# Exploring a minibinder against a Fusarium glycosyltransferase

The starting design was a 94-residue minibinder that laid its β-strands against a family 4 glycosyltransferase from the Fusarium fujikuroi species complex, possibly a single domain of that enzyme. Every structure and outcome here is a computational prediction, and none comes from an assay.

Target sequence: MRVFLIQTAKGLFSSSGGYKANNALLRYLSSRGHCVRQLCYSYRGEVESYMDSSDEGDSRLCTRVLHMRSESDRPGQDVQVHELCMEDGVETLALDSEAFDAAFGGKFDSSNQLARISAEYIENGTSPGPLMDFISFLQEEIRRFSPTHIISNDGLSMKASLASELAHLSMSRIAVVHTAEQLPFGPFAGGLPGHSSTTREADLFKQLDGI

Starting binder: SEVDPLLDNDYFRIYIIHLPDGGPPVIVVKLPDDDSDDDDVSLLLALPTDDGELEVFFISKDGEISVLTLPLDLSQEEFSEKISEFIEELEESH

Structure prediction before any mutation:
């Protein structure tokens, strides 16, 4: 298998249970000889900390730049994308979280504006320029890796994987949803219905596919 | 697209969405709500294989992984029974 797991908004050393479980799966699959890749954040000092704690000479770091436009007259942001091989051969793309947040004028997940922009993309397939630059980057990295399986931990990556740019790919798409309140996916917005209304999710999925 | 529940209980909800173009299905895994700040959660994941099977991964709170391989042609009832037995056996093995 070639597994690409997307868990943006989590740093390299995130201690959240969902992040830890995802990393345990990736390490397991890598140890079984599968190709695995993840996309996450790099918080300030995390890449340096990881490189300092790993064996010298075995650490490989490659840094690229993702240019993200601004929504206003402000200059765009150059977001560093760190490519590194983490424990047990987990290939990792880590976005510099400070520069990523700066493209939106502040923390991506702490602003009502950022939440609204994300919801617009999930619902409509379009959004202001900086988010679309990220979505285009994500779709190109998916295409470049040529996964057999994509595991999405957010609605943005799930919607991006279903979009017309990637719809022709014969990859399996898996969405992981931690709570009803954390349903950032367009069809999942508004939470899960009560037990008698699980069919509401099915109806929302049909609307997401537009099919 | 058609949405079928593979597993729906108090702990895990798994759905399969069949795309109209006959492409690979979308699998949705709903985890239990986290009602604490506790970092430790279990994860259940299902990955379809090229051989027409479903690999079900249980990741324990300790990060240990157990795998159950099922044929994709099982009924919903058969999937639910086998996955529930699998999880129950794993919880009892302590």
């Amino acid at each position: 298998m070639r597994v690409f797991l997307i868990q943006t908004a989590k740093g390299l050393f995130s201690s959240s249970g969902g992040y830890k479980a995802n990393n345990a799966l990736l390490r397991y699959l890598s140890s079984r000889g599968h190709c695995v890749r993840q996309l996450c954040y790099s918080y300030r000092g995390e890449v340096e900390s990881y490189m300092d704690s790993s064996d010298e000479g075995d650490s490989r770091l490659c840094t690229r730049v993702l240019h993200m436009r601004s929504e206003s007259d402000r200059p765009g942001q150059d977001v560093q994308v760190h490519e590194l091989c983490m424990e047990d051969g987990v290939e990792t793309l880590a976005l510099d979280s400070e520069a990523f947040d700066a493209a939106f004028g502040g923390k991506f997940d702490s602003s009502n504006q950022l939440a609204r922009i994300s919801a617009e993309y999930i619902e409509n397939g379009t959004s202001p320029g900086p988010l679309m630059d990220f979505i285009s980057f994500l779709q190109e990295e998916i295409r470049r890796f040529s996964p057999t399986h994509i595991i999405s931990n957010d609605g943005l990556s799930m919607k991006a994987s279903l979009a017309s740019e990637l719809a022709h790919l014969s990859m399996s798409r898996i969405a992981v949803v931690h709570t009803a309140e954390q349903l950032p996916f367009g069809p999942f917005a508004g939470g899960l219905p009560g037990h008698s209304s699980t069919t509401r999710e099915a109806d929302l999925f049909k609307q997401l596919d537009g099919i | 697209s058609e949405v079928d529940p593979l597993l729906d209980n108090d702990y895990f909800r798994i759905y399969i969405i069949h795309l109209p173009d006959g492409g690979p299905p979308v699998i949705v895994v709903k985890l239990p709500d986290d009602d604490s700040d506790d970092d430790d959660v279990s994860l259940l994941l299902a990955l379809p294989t090229d051989d027409g099977e479903l690999e079900v991964f249980f990741i324990s709170k300790d990060g240990e992984i157990s795998v159950l391989t099922l044929p994709l042609d099982l009924s919903q009832e058969e999937f639910s029974e086998k996955i529930s037995e699998f999880i129950e056996e794993l919880e009892e093995s302590h």

The binder's third strand paired with the target's strand from Arg173 to Val177, through the backbone of binder Ile27, Val29 and Leu31. Its fourth to sixth strands covered the target helix bearing Ala21, Leu25 and Tyr28. On the other flank, binder Val3 and Ile17 rested on target Phe205.

## Trp1, Ser28 and Val43

With tryptophan in place of Ser1, serine in place of Val28 and valine in place of Leu43, the predicted grip was far looser than the starting design's. The pose shifted, and the first residue traded a hydrogen bond to target Asp209 for contact with target Phe185. Ser28, on the pairing strand, lost valine's packing against target Ala175, while Val43 still met target Ala21. No single change could be blamed.

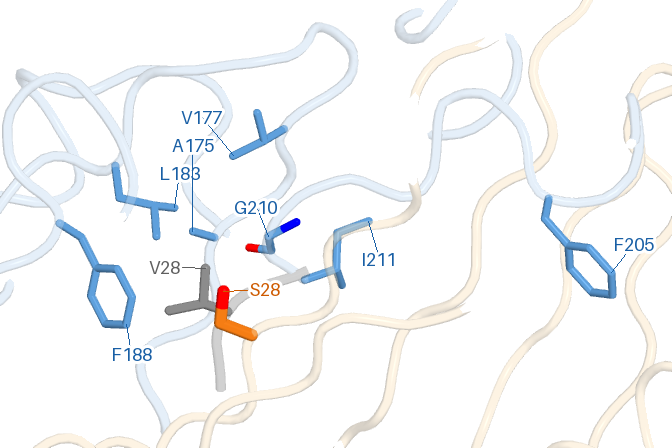
Serine in place of Val28 near target Ala175, Val177 and Leu183, with the old side chain gray, the new one orange and target residues blue. Each close-up shows one of several predicted models, with close polar atoms joined by dashes; the text goes by what most predictions agree on, which may be fewer bonds.

## Glu30

With glutamate in place of Lys30, predicted binding was preserved, and the starting design stayed. Lysine had lain against target Val177 and Ala180, whereas glutamate only grazed Val177. The pose shifted and binder Tyr15 found target Phe188, so new contacts may have offset the loss.

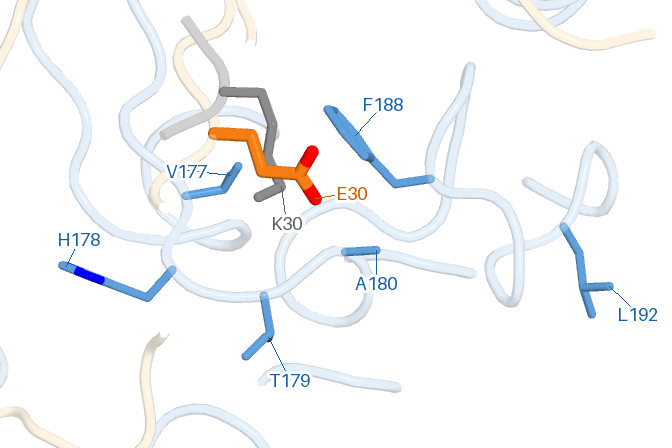
Glutamate in place of Lys30, near target Val177 and Ala180.

## Leu13

Leucine in place of Arg13 kept about the same computed strength and was not carried forward. Neither side chain at this second-strand position made lasting contact with the target.

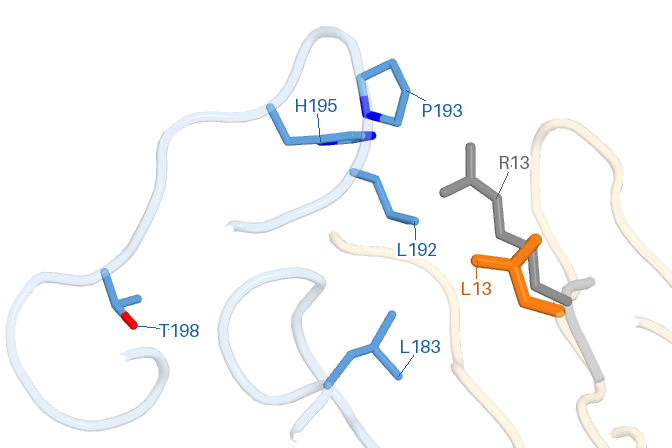
Leucine in place of Arg13, with target Leu192, His195 and Thr198.

## Pro17, Glu27 and Ile40

Proline in place of Ile17, glutamate in place of Ile27 and isoleucine in place of Asp40 were together predicted to be very unfavorable. No reliable pose emerged. The original residues had supplied, respectively, packing on target Phe205, packing on target Ile174 alongside the strand pairing, and a salt bridge to target Lys20. Proline suits strands poorly and charge suits greasy surfaces poorly, so several causes were plausible.

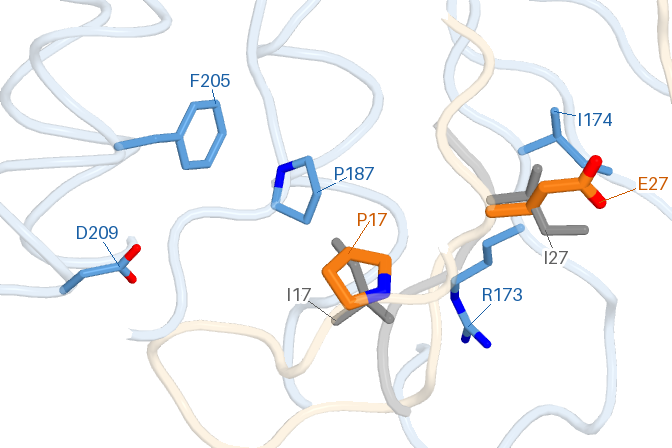
Glutamate in place of Ile27 and proline in place of Ile17, with target Arg173, Ile174 and Phe205.

## Asp65

For aspartate in place of Ile65, binding was expected to fall sharply. Isoleucine, on the sixth strand, had covered target Ala24 and Tyr28, and without it the binder had no dependable placement. Burying a carboxylate against that nonpolar helix face was probably too costly.

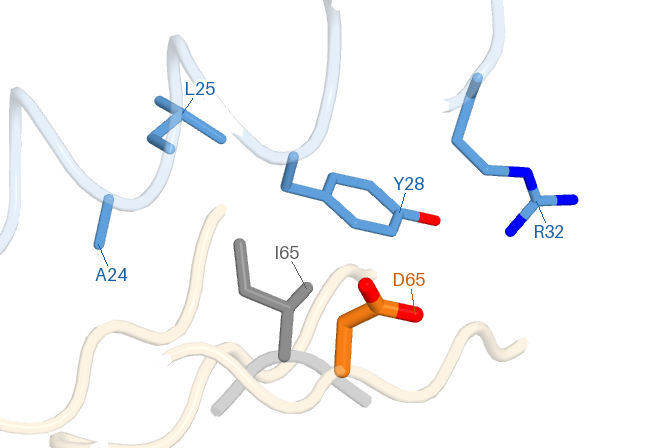
Aspartate in place of Ile65, with target Ala24, Leu25 and Tyr28.

## Trp17, Leu48 and Leu65

With tryptophan in place of Ile17 and leucine in place of both Pro48 and Ile65, modelled binding went down steeply. Trp17 left target Phe205 for Leu162 and the loop from Phe185 to Phe188. Leu48 lost proline's contact with target Ser172, and Leu65 moved from target Ala24 toward Leu25. The pose shifted, so the tryptophan's broad contact may have come at the expense of overall fit.

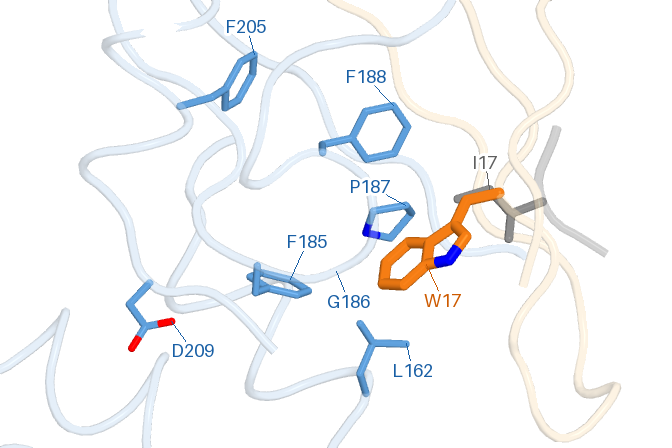
Tryptophan in place of Ile17, with target Leu162, Phe185, Phe188 and Phe205.

## Pro17, Ile19 and Leu24

The variant with proline in place of Ile17, isoleucine in place of Leu19 and leucine in place of Pro24 had a looser predicted grip. Pro17 lost target Phe205 and Leu24 lost target Ser170 and Met171, although Ile19 newly reached target Asp209. In the shifted pose, binder Ile27 no longer paired with target Arg173 and Ala175, a likely source of the weakening.

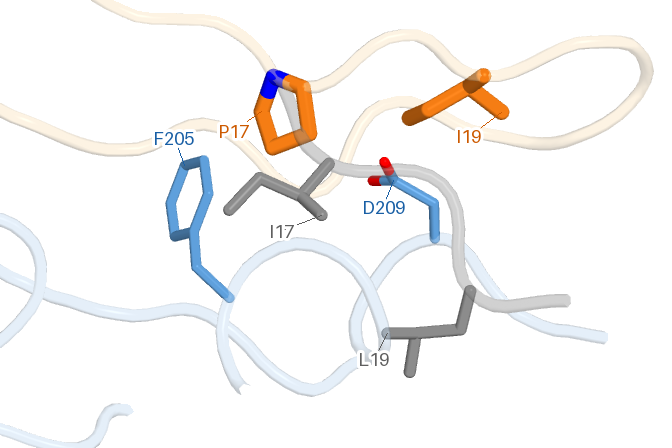
Proline in place of Ile17 and isoleucine in place of Leu19 near target Phe205 and Asp209, with the old binder superposed on the new pose.

## Trp3, Tyr28 and Tyr30

Tryptophan in place of Val3, with tyrosine in place of both Val28 and Lys30, impaired predicted binding. Trp3 kept target Phe205 and added Leu208. Binder Tyr28 exchanged target Ala175 for Val177, Leu183 and Phe185, and Tyr30 exchanged target Ala180 for Thr179. The rings touched more of the target, so contacts alone did not explain the decline.

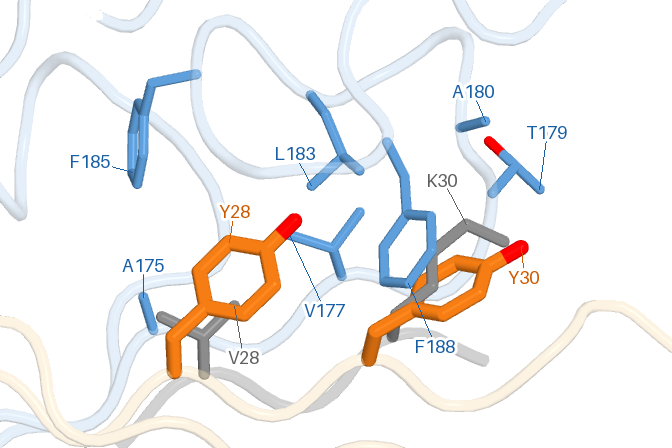
Tyrosines in place of Val28 and Lys30, with target Val177, Thr179, Leu183 and Phe185.

## Val59, Glu67 and Ile90

Valine in place of Ile59, glutamate in place of Val67 and isoleucine in place of Leu90 gained computed strength over the starting design. Glu67, on the sixth strand, kept valine's packing on target Tyr28 while adding a hydrogen bond to it and a salt bridge to target Arg32. Val59 still met target Ala21, and helical position 90 stayed out of contact. The glutamate was the likeliest contributor, though it was not tested alone. All three changes were carried forward as the best design so far.

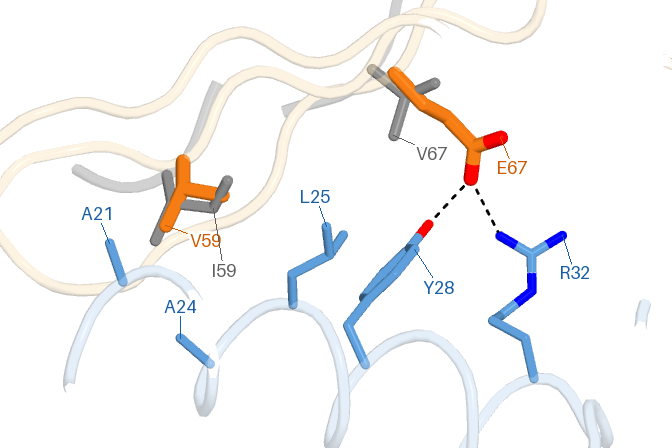
Valine in place of Ile59 and glutamate in place of Val67, with target Ala21, Tyr28 and Arg32.

## Lys48

Lysine in place of Pro48 was predicted to be unfavorable relative to that design. This fourth-strand position kept its backbone hydrogen bond to target His149 but lost its packing on target Ser172, and the pose shifted. Proline's compact, rigid ring may have helped seat this edge.

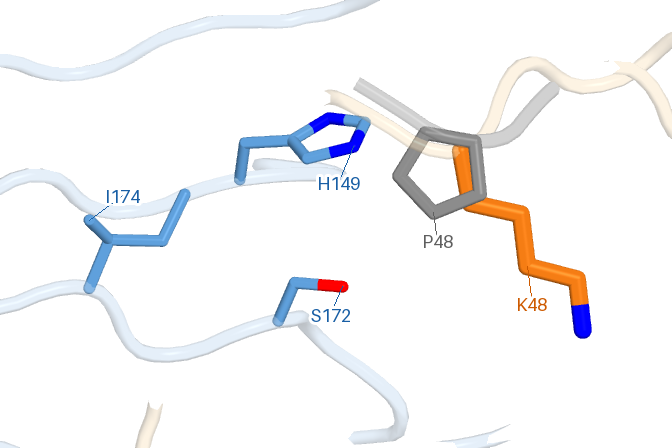
Lysine in place of Pro48, with target His149, Ser172 and Ile174.

## Tyr2

For tyrosine in place of Glu2, binding was expected to rise, and this variant became the best design so far. The glutamate, in the N-terminal loop, had made no lasting contact, and tyrosine merely brushed target Leu208 and Asp209. Elsewhere, binder Ile17 and Leu19 settled onto target Phe185 while some other contacts lapsed. The benefit may have come from this repacking or from removing an acid near Asp209.

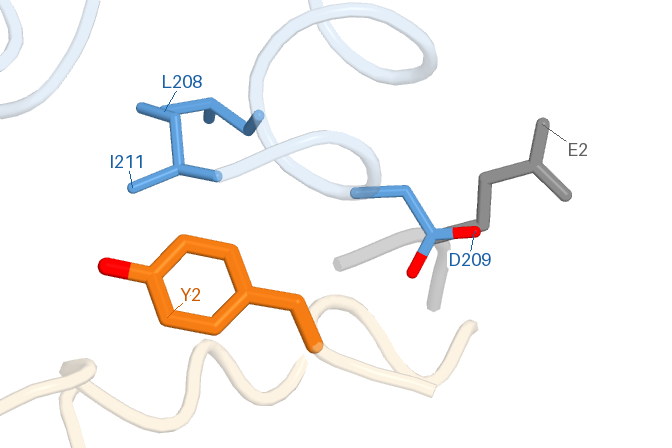
Tyrosine in place of Glu2 near target Leu208 and Asp209, with the old binder superposed on the new pose.

## Gly1, Thr26 and Glu33

With glycine in place of Ser1, threonine in place of Val26 and glutamate in place of Asp33, modelled binding went down against the Tyr2 design. Gly1 lost a faint touch on target Asp209, and Glu33 escaped aspartate's closeness to the like-charged target Glu201. Thr26, on the pairing strand, kept target Met158 but traded Leu162 for Arg173. Its hydroxyl may have suited that greasy patch poorly.

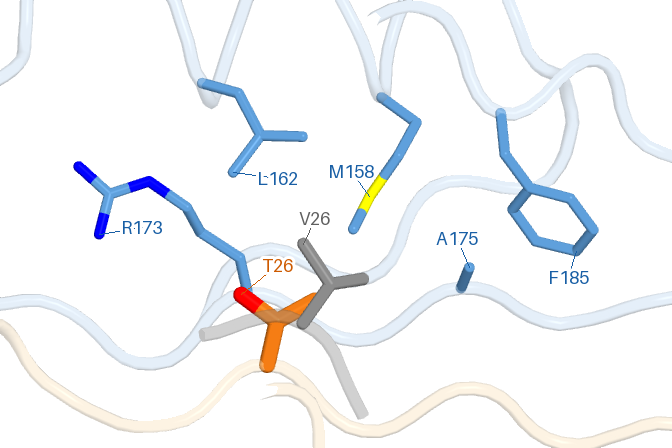
Threonine in place of Val26, with target Met158, Leu162 and Arg173.

## Glu33, Glu63 and Val65

The variant with glutamate in place of both Asp33 and Gly63, and valine in place of Ile65, had a predicted grip neither tighter nor looser, and was not kept. Glu33 again avoided target Glu201, and Val65 retained isoleucine's contacts. Where glycine had grazed target Ala24, Glu63 lay against target Lys20 and Ala24 and formed a salt bridge with Arg27. Losses elsewhere, including a salt bridge that binder Arg13 had by then formed with target Glu201, may have cancelled the gains.

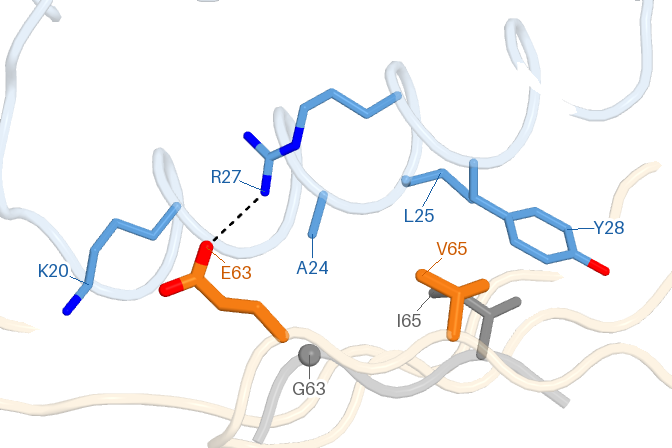
Valine in place of Ile65 and glutamate in place of Gly63, with target Lys20, Ala24, Arg27 and Tyr28.

## Arg15

With arginine in place of Tyr15, predicted binding was impaired. In the best design so far, this second-strand tyrosine lay against target Phe205. Arginine found no stable partner, and binder Ile17 and Leu19 also lost target Phe185, suggesting that the ring supported the neighboring hydrophobic contacts.

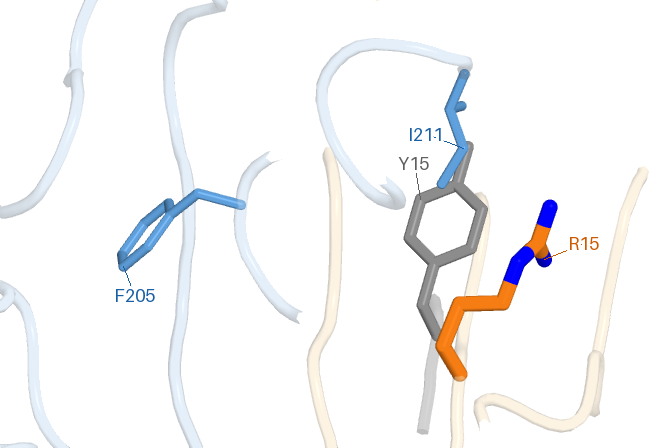
Arginine in place of Tyr15, with target Phe205 and Ile211.

## Phe26, Ile57 and Arg67

Phenylalanine in place of Val26, isoleucine in place of Phe57 and arginine in place of Glu67 lost a great deal of computed strength. Phe26 added contacts with target Arg173 to Ala175, but binder Leu19 lost target Leu162 and Phe185. Ile57, on the fifth strand, no longer reached target Met1 or Leu29. Arg67 gave up target Tyr28 and faced target Arg32 with a like charge. Crowding, lost packing and repulsion could all have contributed.

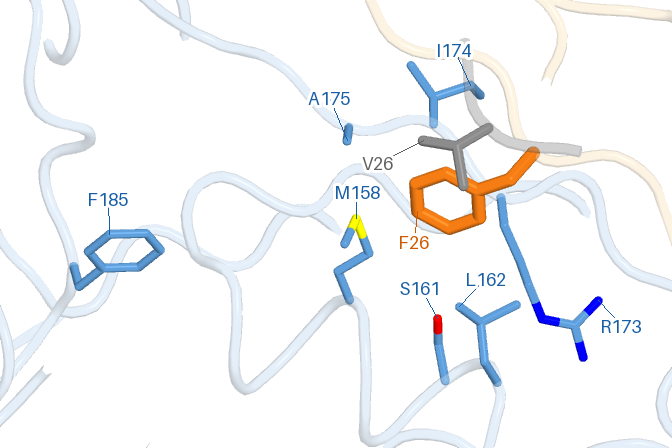
Phenylalanine in place of Val26, with target Met158, Leu162, Arg173 and Phe185.

## Val17, Glu41 and Ser48

Valine in place of Ile17, glutamate in place of Val41 and serine in place of Pro48 were predicted to be unfavorable. The shorter Val17 lost target Phe185. Glu41, in a loop, kept target Gly17, added Gly18 and hydrogen-bonded to His178, while Ser48 swapped packing on target Ser172 for a hydrogen bond. The pose shifted, and the new polar bonds apparently did not repay the lost packing.

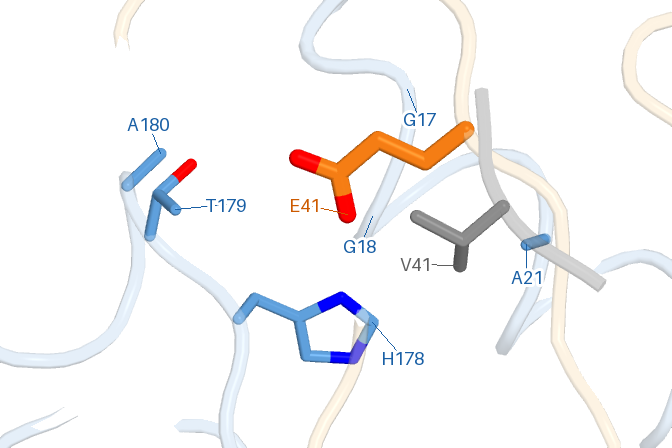
Glutamate in place of Val41, with target Gly17, Gly18 and His178.

## What the target wants

The best design overall carried Tyr2, Val59, Glu67 and Ile90, with a confidently modelled interface and better predicted binding than the start.

Final binder: SYVDPLLDNDYFRIYIIHLPDGGPPVIVVKLPDDDSDDDDVSLLLALPTDDGELEVFFVSKDGEISELTLPLDLSQEEFSEKISEFIEEIEESH

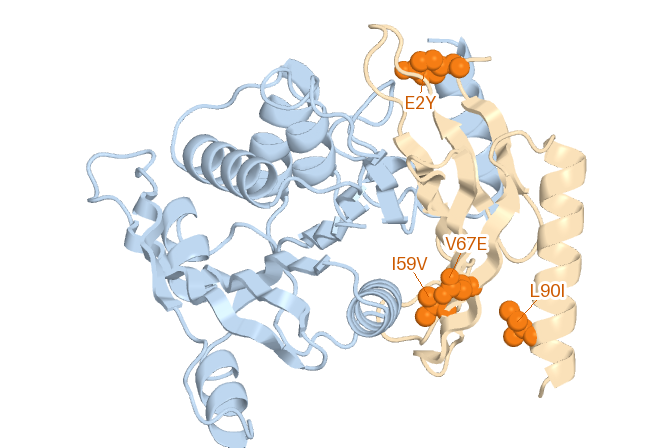
The final complex, with the target pale blue, the binder pale orange and side chains that differ from the start as orange spheres.

The predictions favor intact backbone pairing between binder residues 27 to 31 and target Arg173 to Val177, with modest nonpolar side chains at binder positions 26 to 28. On one flank, they favor binder Tyr15 against target Phe205, binder Ile17 and Leu19 against target Phe185, and tyrosine over glutamate at position 2. On the other, they favor Pro48 beside target Ser172 and a hydrophobic face, including Phe57 and isoleucine or valine at 65, over the target helix. An acid at binder position 67 appears to suit target Tyr28 and Arg32.

The predictions disfavor aspartate at binder position 65, arginine at 15 and lysine at 48, each tested alone. Less certainly, because they came with other changes, they argue against proline at 17, a positive charge facing target Arg32, and bulky aromatics along the pairing strand.